A binder for this site on a bacterial maltose/galactoside acetyltransferase domain-containing protein faces a mixed chemical problem. Aromatic and aliphatic side chains, which shed water readily, lie beside charged groups and exposed backbone, which need polar partners if they are covered.

Target sequence: MNTESFITEMNSGKKVVCGSDVHQHMGKLSQEAMKITSRINCGYHEPQEIRELFSILTGQKIDESFGLFPPFYTDCGKNIHIGKHIFINGGCQFQDQGGIYIGDGTFIGPMVVLATLNHEQDPKRRGELIPKPIHIGKNVWIGAHATVLQGVTVGDGAIIAAGAVVTKDIPSGVIVGGVPAKMIKQIPANQEVGLSYKSF

The starting design is an 86-residue minibinder that presents three strands to this surface.

Starting sequence: MSLRDVIRELIRQAESPAVRAALRQMLAEVEAAGDDDGDVEVEDVVFRVVEIGEEDEVLILIRYRDARGQVGHQALEEIVPRRRRH

This is the structural model for those sequences.
């Protein structure tokens, strides 16, 4: 089994049976990911070096607009898919085997967890893993220490308040918060949430 | 302008007290780092303020290009007590 066929299998959503070829390859990719994240997480790196290491980790060309502050943690790396103008703050954990998709312009706050795997609920089958993807839209802000669970789609422009645990899909343009996260308010379509920048 | 000068100008332009306070914290962190930065070109500045209960959640992100042409980021996320008016 190669990485491409592994990703195809994980994206199918089929249960991962303990001891299967998929399960064994998952363990191999996890070990490979740890080698790369240990390099990211030790010592200082210039921003361009971070982008190079993240490109190796994900197996994708990473846009020069991408920013990431270490430390970063992932269990695979190869099923992380990001757009342009992404920023990931320090301490994030992406459990990405089930697929993580992040649209352009999205900001991920510090200590955020994105978790695409769950265990089978039956204690006798607890070793079996169920993958479901996470889709994060464009221009989303995920606040510090938030958690997004498997199978969730976050609509464009949404804001997830700090500390929230998101268990269900989030509509576009809303602010959610709490555990479990609930809608707090809608962001008015014509409202700007920032200062005008002027050239210096 | 250095990154510090950019942040100082953003403080001058800020209308929100929460944004201004967060920018002052960002400036303090950059000054404490002690890096001698050449001129930067600002490519994007993002400010977001969200009211959650009795607090504001503030995001500030500056994407810039340094003198060597390399893209860098300065970011701050902060939860601040909401100021009251009487």
């Amino acid at each position: 089994m190669n990485t491409e066929s592994f990703i195809t299998e994980m994206n199918s959503g089929k249960k991962v049976v303990c001891g299967s070829d998929v399960h064994q390859h998952m363990g191999k990719l996890s070990q490979e990911a740890m080698k790369i994240t240990s390099r990211i997480n030790c010592g200082y790196h210039e921003p361009q070096e971070i982008r190079e290491l993240f490109s190796i980790l994900t197996g994708q060309k990473i846009d020069e607009s991408f920013g990431l502050f270490p430390p970063f943690y992932t269990d695979c790396g190869k099923n992380i898919h990001i757009g342009k103008h992404i920023f990931i703050n320090g301490g994030c954990q992406f459990q990405d085997q089930g697929g993580i998709y992040i649209g352009d312009g999205t900001f991920i706050g510090p200590m955020v967890v994105l978790a695409t795997l769950n265990h089978e609920q039956d204690p006798k089958r607890r070793g079996e893993l169920i993958p479901k993807p996470i889709h994060i839209g464009k221009n989303v802000w995920i606040g510090a220490h938030a958690t997004v669970l498997q199978g969730v789609t976050v609509g464009d422009g949404a804001i997830i308040a700090a500390g929230a645990v998101v268990t269900k899909d989030i509509p576009s343009g809303v602010i959610v918060g709490g555990v479990p996260a609930k809608m707090i308010k809608q962001i008015p379509a014509n409202q700007e949430v920032g200062l005008s920048y002027k050239s210096f | 302008m250095s990154l510090r000068d950019v942040i100082r100008e953003l403080i001058r332009q800020a209308e929100s007290p929460a944004v201004r306070a967060a920018l002052r914290q960002m400036l303090a962190e950059v000054e404490a780092a002690g890096d001698d930065d050449g001129d930067v070109e600002v490519e994007d500045v993002v400010f977001r303020v969200v009211e959650i209960g009795e607090e504001d959640e503030v995001l500030i992100l500056i994407r810039y290009r340094d003198a060597r042409g390399q893209v860098g980021h300065q970011a701050l996320e902060e939860i601040v007590p909401r100021r009251r008016r009487h």

All structures and binding outcomes here come from prediction, and none has been measured. Each variant carries substitutions in the binder and is compared with the baseline, the best design up to that point.

## Variant 1: L61E and H73N

Leu61, on the binder's second strand, rests against target Phe87 and Phe107. His73, on the third, hydrogen-bonds to the backbone of target Ser65 and contacts Gly67, Phe69 and Phe87. The pair is predicted to impair binding severely and is discarded. The model cannot place this binder reliably. Burying a carboxylate between phenyl rings is probably costly, though the histidine's loss may also matter.

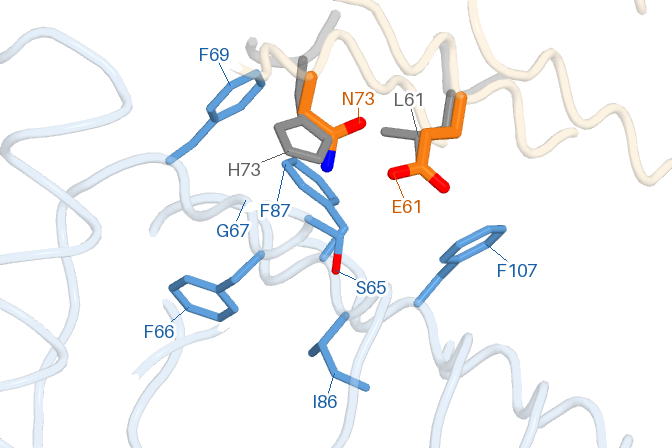
L61E and H73N near Ser65, Phe69, Phe87 and Phe107, with old side chains gray, new ones orange and target residues blue. Only one of the repeated predictions is pictured each time, with dashes for its possible hydrogen bonds; some don't hold up in repeat predictions, and the text doesn't count them.

## Variant 2: E77G

Binder Glu77, on the third strand, only grazes the target around Asn89, Pro110, Trp141 and Ala144. Its replacement is computed to be unfavorable, and the baseline stands. Gly77 makes no lasting contact, and binder Val6 loses target Phe200. The glutamate may contribute more than its light contacts suggest, or glycine may loosen the strand.

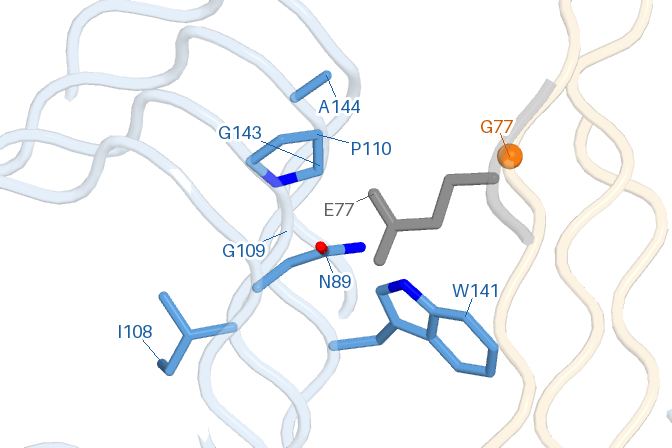
E77G beside target Asn89, Pro110, Trp141 and Ala144.

## Variant 3: V6N and E77H

Val6, in the binder's first helix, touches target Phe200, while Glu77 lies loosely near target Trp141. By the model, this variant is less likely to bind, so it is dropped. His77 settles against target Pro110 and Trp141, but Asn6 merely brushes Tyr197, and binder Val42 leaves Phe200. Lost nonpolar contact or the missing carboxylate could be responsible.

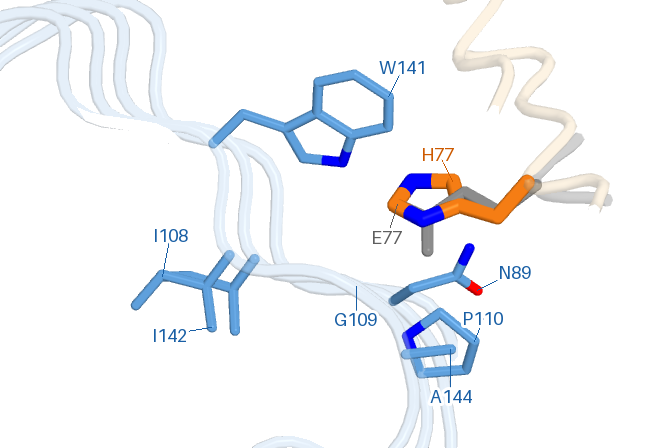
E77H beside target Pro110, Trp141 and Ala144.

## Variant 4: V19T

Val19, in the binder's second helix, has no persistent partner on the target. The substitution is predicted to be harmless but brings no gain, and is not kept. Thr19 also stays off the interface, which probably explains the tolerance, although a few contacts shift elsewhere.

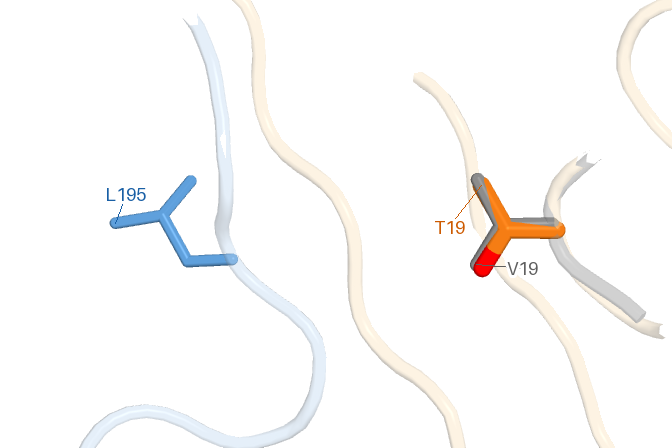
V19T with target Leu195.

## Variant 5: V45E and L61P

Val45, on the binder's first strand, skims target Tyr197, and Leu61 covers target Phe87 and Phe107. The combination is computed to be strongly unfavorable and is rejected. No dependable complex emerges. Proline lacks the amide hydrogen needed for strand pairing and may distort the sheet, but the new charge at position 45 could share the blame.

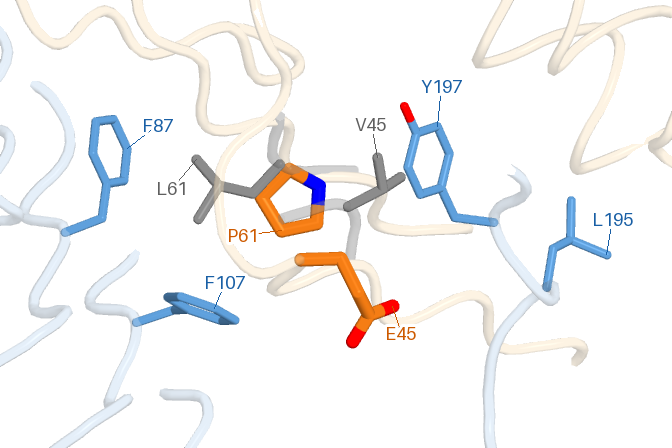
L61P and V45E, laid onto the earlier design's pose, near target Phe87, Phe107 and Tyr197.

## Variant 6: R48K and E57Q

Arg48, on the binder's first strand, lies against target Trp141. Glu57, on the second, contacts target Ala161 and Ala162 and hydrogen-bonds to the latter's backbone. These substitutions are predicted to improve binding, and both enter the baseline. Lys48 now reaches target Phe107 and Val193 as well as Trp141, while Gln57 keeps the glutamate's interactions and adds Trp141. A slimmer cation and a neutral amide may both suit this nonpolar patch, but their effects cannot be separated.

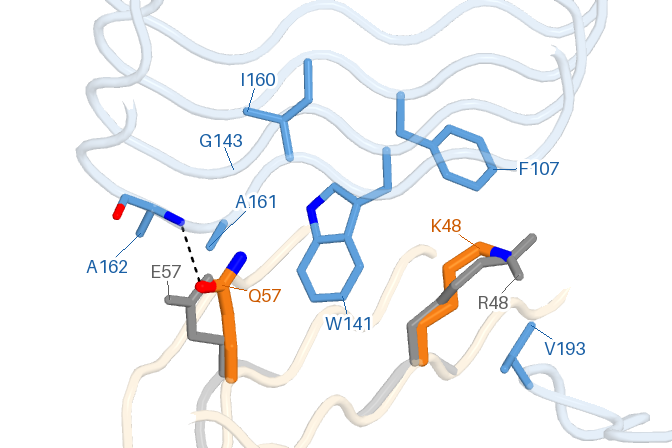
R48K and E57Q among target Phe107, Trp141, Ala161, Ala162 and Val193.

## Variant 7: A21I and V50A

Ala21 sits off the interface in the binder's second helix, whereas Val50, on the first strand, meets target Trp141, Ile159 and Ile175. The model finds the variant more likely to bind, and it becomes the baseline. Ala50 retains only Ile159, but neighboring binder Glu51 gains a salt bridge to target Lys185. A smaller side chain may let the strand settle differently. Ile21 makes no regular target contact, though it could help the fold.

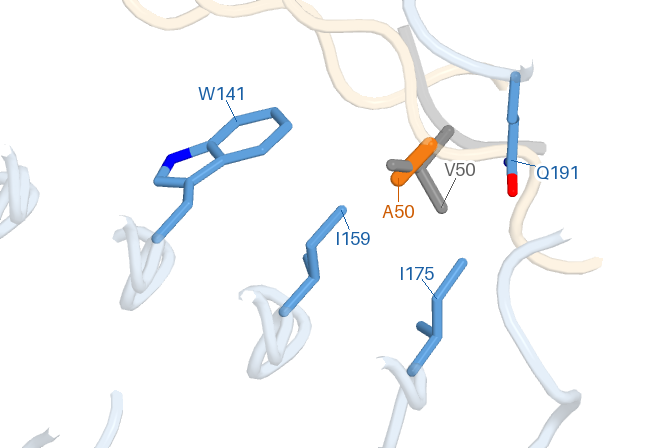
V50A beside target Trp141, Ile159 and Ile175.

## Variant 8: R65H and E77D

Arg65, on the binder's second strand, forms a salt bridge with target Glu64. In this baseline, Glu77 hydrogen-bonds to target Trp141 and the Ala144 backbone. Together the substitutions are predicted to weaken binding, and neither is retained. His65 loses the salt bridge, and Asp77 keeps the Trp141 bond and touches Pro110 but no longer reaches Ala144. Both replacements may simply be too short.

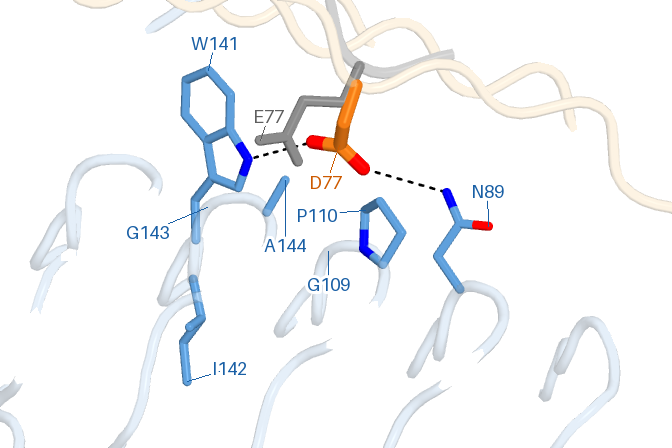
E77D near target Pro110, Trp141 and Ala144.

## Variant 9: E51K and E77K

Binder Glu51 pairs with target Lys185, and Glu77 bonds to target Trp141 and Ala144. Reversing both charges is predicted to be very harmful, so the baseline is unchanged. Lys51 hardly meets Lys185, and Lys77 holds no target partner. Like charges presumably repel at the first site, while at the second an ammonium group cannot accept hydrogen bonds.

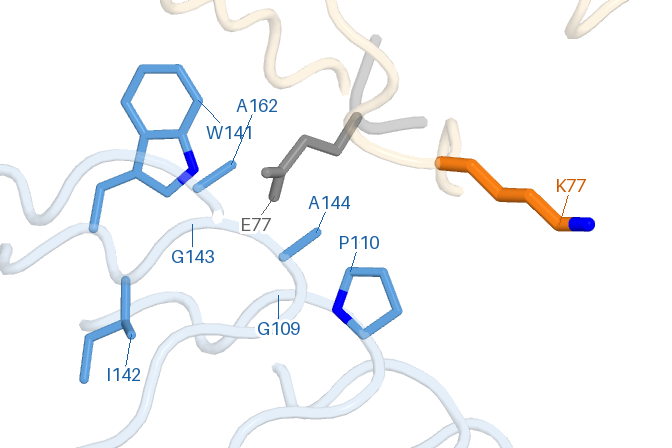
E77K near target Trp141, Gly143 and Ala144.

## Variant 10: A50G and L61A

Binder Ala50 touches target Ile159, and Leu61 spans target Phe87 and Phe107. Trimming both is computed to be highly unfavorable, and the variant is set aside. Gly50 makes only glancing contacts, Ala61 keeps Phe107 alone, and binder Lys48 slips off that ring. Gaps in the hydrophobic interface are a likely cause, perhaps compounded by a more flexible strand.

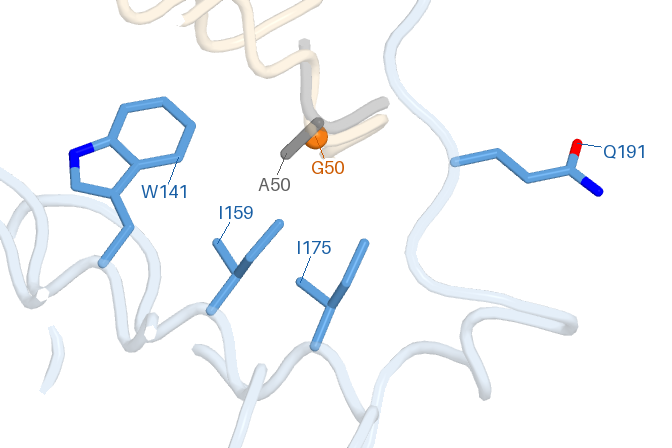
A50G near target Trp141, Ile159 and Ile175.

## Variant 11: G72R

Gly72, on the binder's third strand, lies just within reach of target Pro47. This single substitution is predicted to strengthen binding and is carried forward. Arg72 hydrogen-bonds to target Tyr44, forms a salt bridge with Glu46 and lies along Pro47, which binder Gln70 now touches too. The long cationic side chain appears to recruit polar partners that glycine leaves unused.

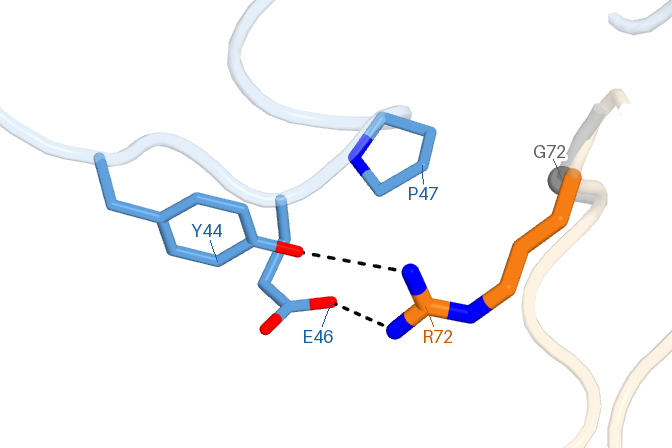
G72R beside target Tyr44, Glu46 and Pro47.

## Variant 12: M1P

Met1, in the binder's N-terminal loop, leans on target Phe200. Predicted binding is essentially unchanged, and methionine stays. Pro1 touches the same ring, suggesting that either nonpolar side chain serves. Elsewhere, binder Val6 gains target Tyr197, and binder Gln70 loses its hydrogen bond to target Arg51.

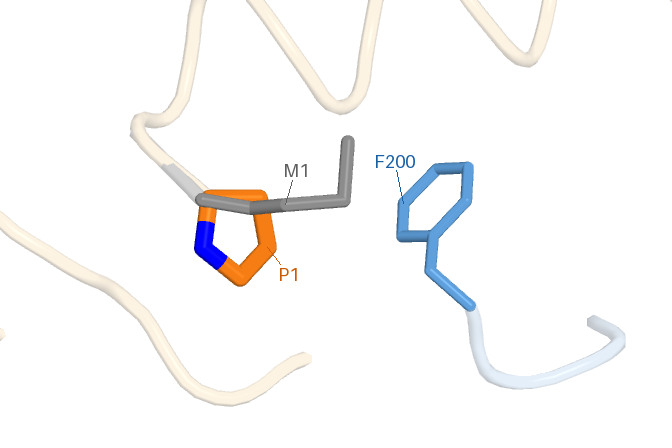
M1P beside target Phe200.

## Variant 13: F47A and E78M

Phe47, on the binder's first strand, contacts target Gly194 and Leu195, while Glu78, on the third, has no consistent partner. The pair is computed to be neutral and is not adopted. Ala47 still touches Leu195, and Met78 stays clear of the target. The phenyl ring therefore seems dispensable, at least in this combination.

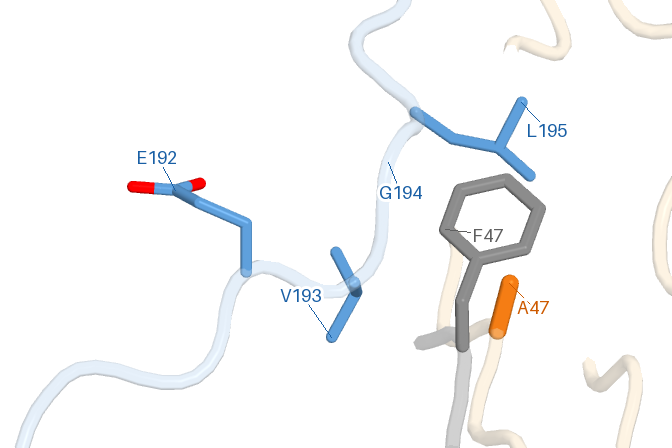
F47A near target Val193, Gly194 and Leu195.

## Variant 14: Q57M and E77K

Binder Gln57 hydrogen-bonds to the backbone of target Ala162, and Glu77 to target Trp141 and Ala144. The variant is far less likely to bind, by the model, and is abandoned. Met57 lies against Trp141, Ala161 and Ala162 without the hydrogen bond, and Lys77 again finds no partner. Losing these polar anchors probably outweighs the added nonpolar contact. E77K recurs from variant 9, which casts suspicion on it without isolating it.

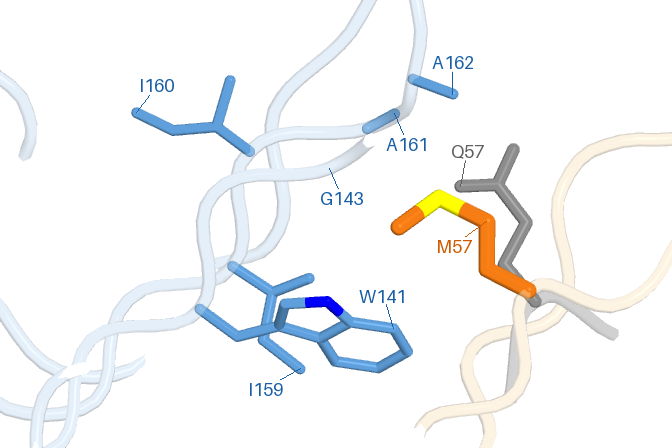
Q57M beside target Trp141, Ala161 and Ala162.

## Variant 15: F47Y and H73N

Binder Phe47 rests on target Gly194 and Leu195, and His73 links the target's Ser65 backbone with Gly67, Phe69 and Phe87. The changes are predicted to impair binding and are not kept. Tyr47 only brushes target Val193, Asn73 retains just Phe87, and binder Gln70 loses target Pro47, Gln48 and Arg51. Since alanine is tolerated at position 47, the histidine's loss is a plausible cause, although tyrosine's extra hydroxyl may fit poorly.

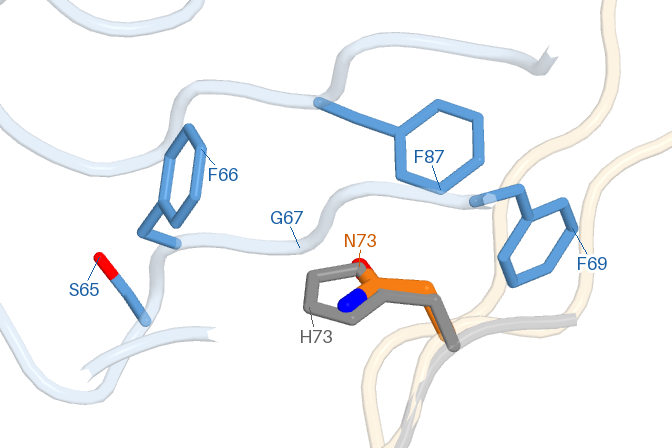
H73N near target Ser65, Gly67, Phe69 and Phe87.

## Variant 16: M1P and Q25R

Binder Met1 contacts target Phe200, and Gln25, in the second helix, is away from the interface. The pair is predicted to be neither helpful nor harmful, leaving the baseline in place. Pro1 preserves the ring contact, and Arg25 engages nothing steadily, so the target probably sees little difference.

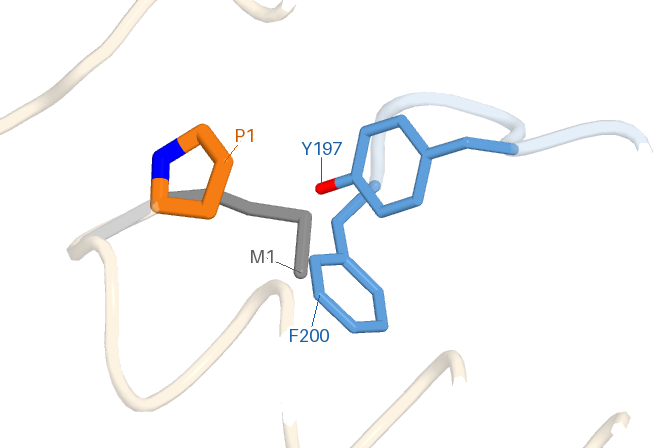
M1P near target Tyr197 and Phe200.

## Variant 17: M1P and D37G

Alongside Met1 and its contact with target Phe200, this variant alters Asp37, a binder loop residue with no stable target partner. The model finds it about as likely to bind as the baseline, which is retained. Gly37 remains uninvolved, and the contacts shift as they do with M1P alone, suggesting that D37G adds little.

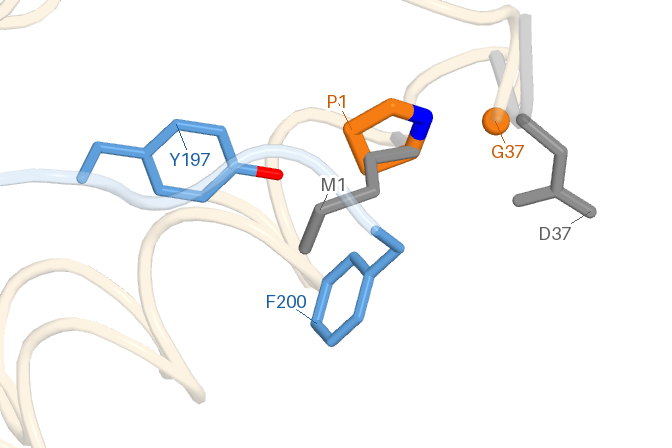
M1P and D37G, with target Tyr197 and Phe200.

## What the site asks of a binder

The best design is variant 11, which combines A21I, R48K, V50A, E57Q and G72R. Its interface is modelled with confidence, and it is predicted to bind much better than the starting design.

Final sequence: MSLRDVIRELIRQAESPAVRIALRQMLAEVEAAGDDDGDVEVEDVVFKVAEIGEEDQVLILIRYRDARGQVRHQALEEIVPRRRRH

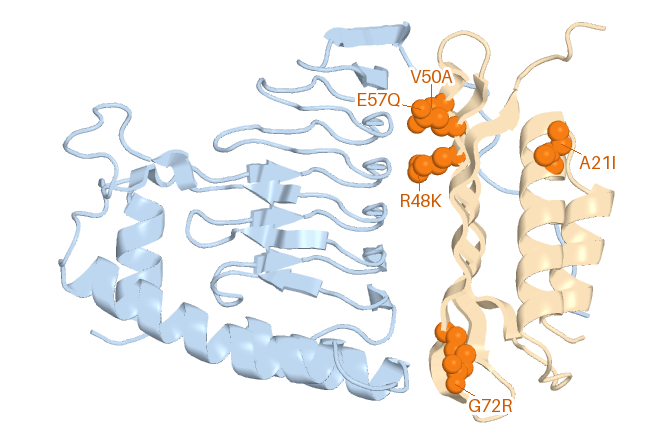
The final complex, with the target pale blue, the binder pale orange and side chains that differ from the start as orange spheres.

The predictions favor a hydrophobic center, with binder Leu59 and Leu61 covering target Phe87, Phe107 and Trp141, and Lys48 alongside. Facing target Ile159 and Ile175, they favor a small nonpolar side chain at position 50, next to the larger Ile52. His73 offers both a ring for target Phe69 and Phe87 and a hydrogen bond to the Ser65 backbone.

Around this center, the model prefers polar side chains of matching charge and reach. Binder Arg72, the only gain traced to a single substitution, engages target Tyr44 and Glu46. Binder Arg65 pairs with target Glu64, and binder Glu51 with target Lys185. Position 57 appears to need a hydrogen-bonding partner for the Ala162 backbone, and position 77 a full-length glutamate for Trp141 and Ala144.

The changes to avoid, judged mostly from paired substitutions, are charge, proline or truncation at position 61, lysine at 51 or 77, asparagine at 73, and glycine at 50 or 77. The N-terminal residue and the tested positions away from the interface appear more forgiving.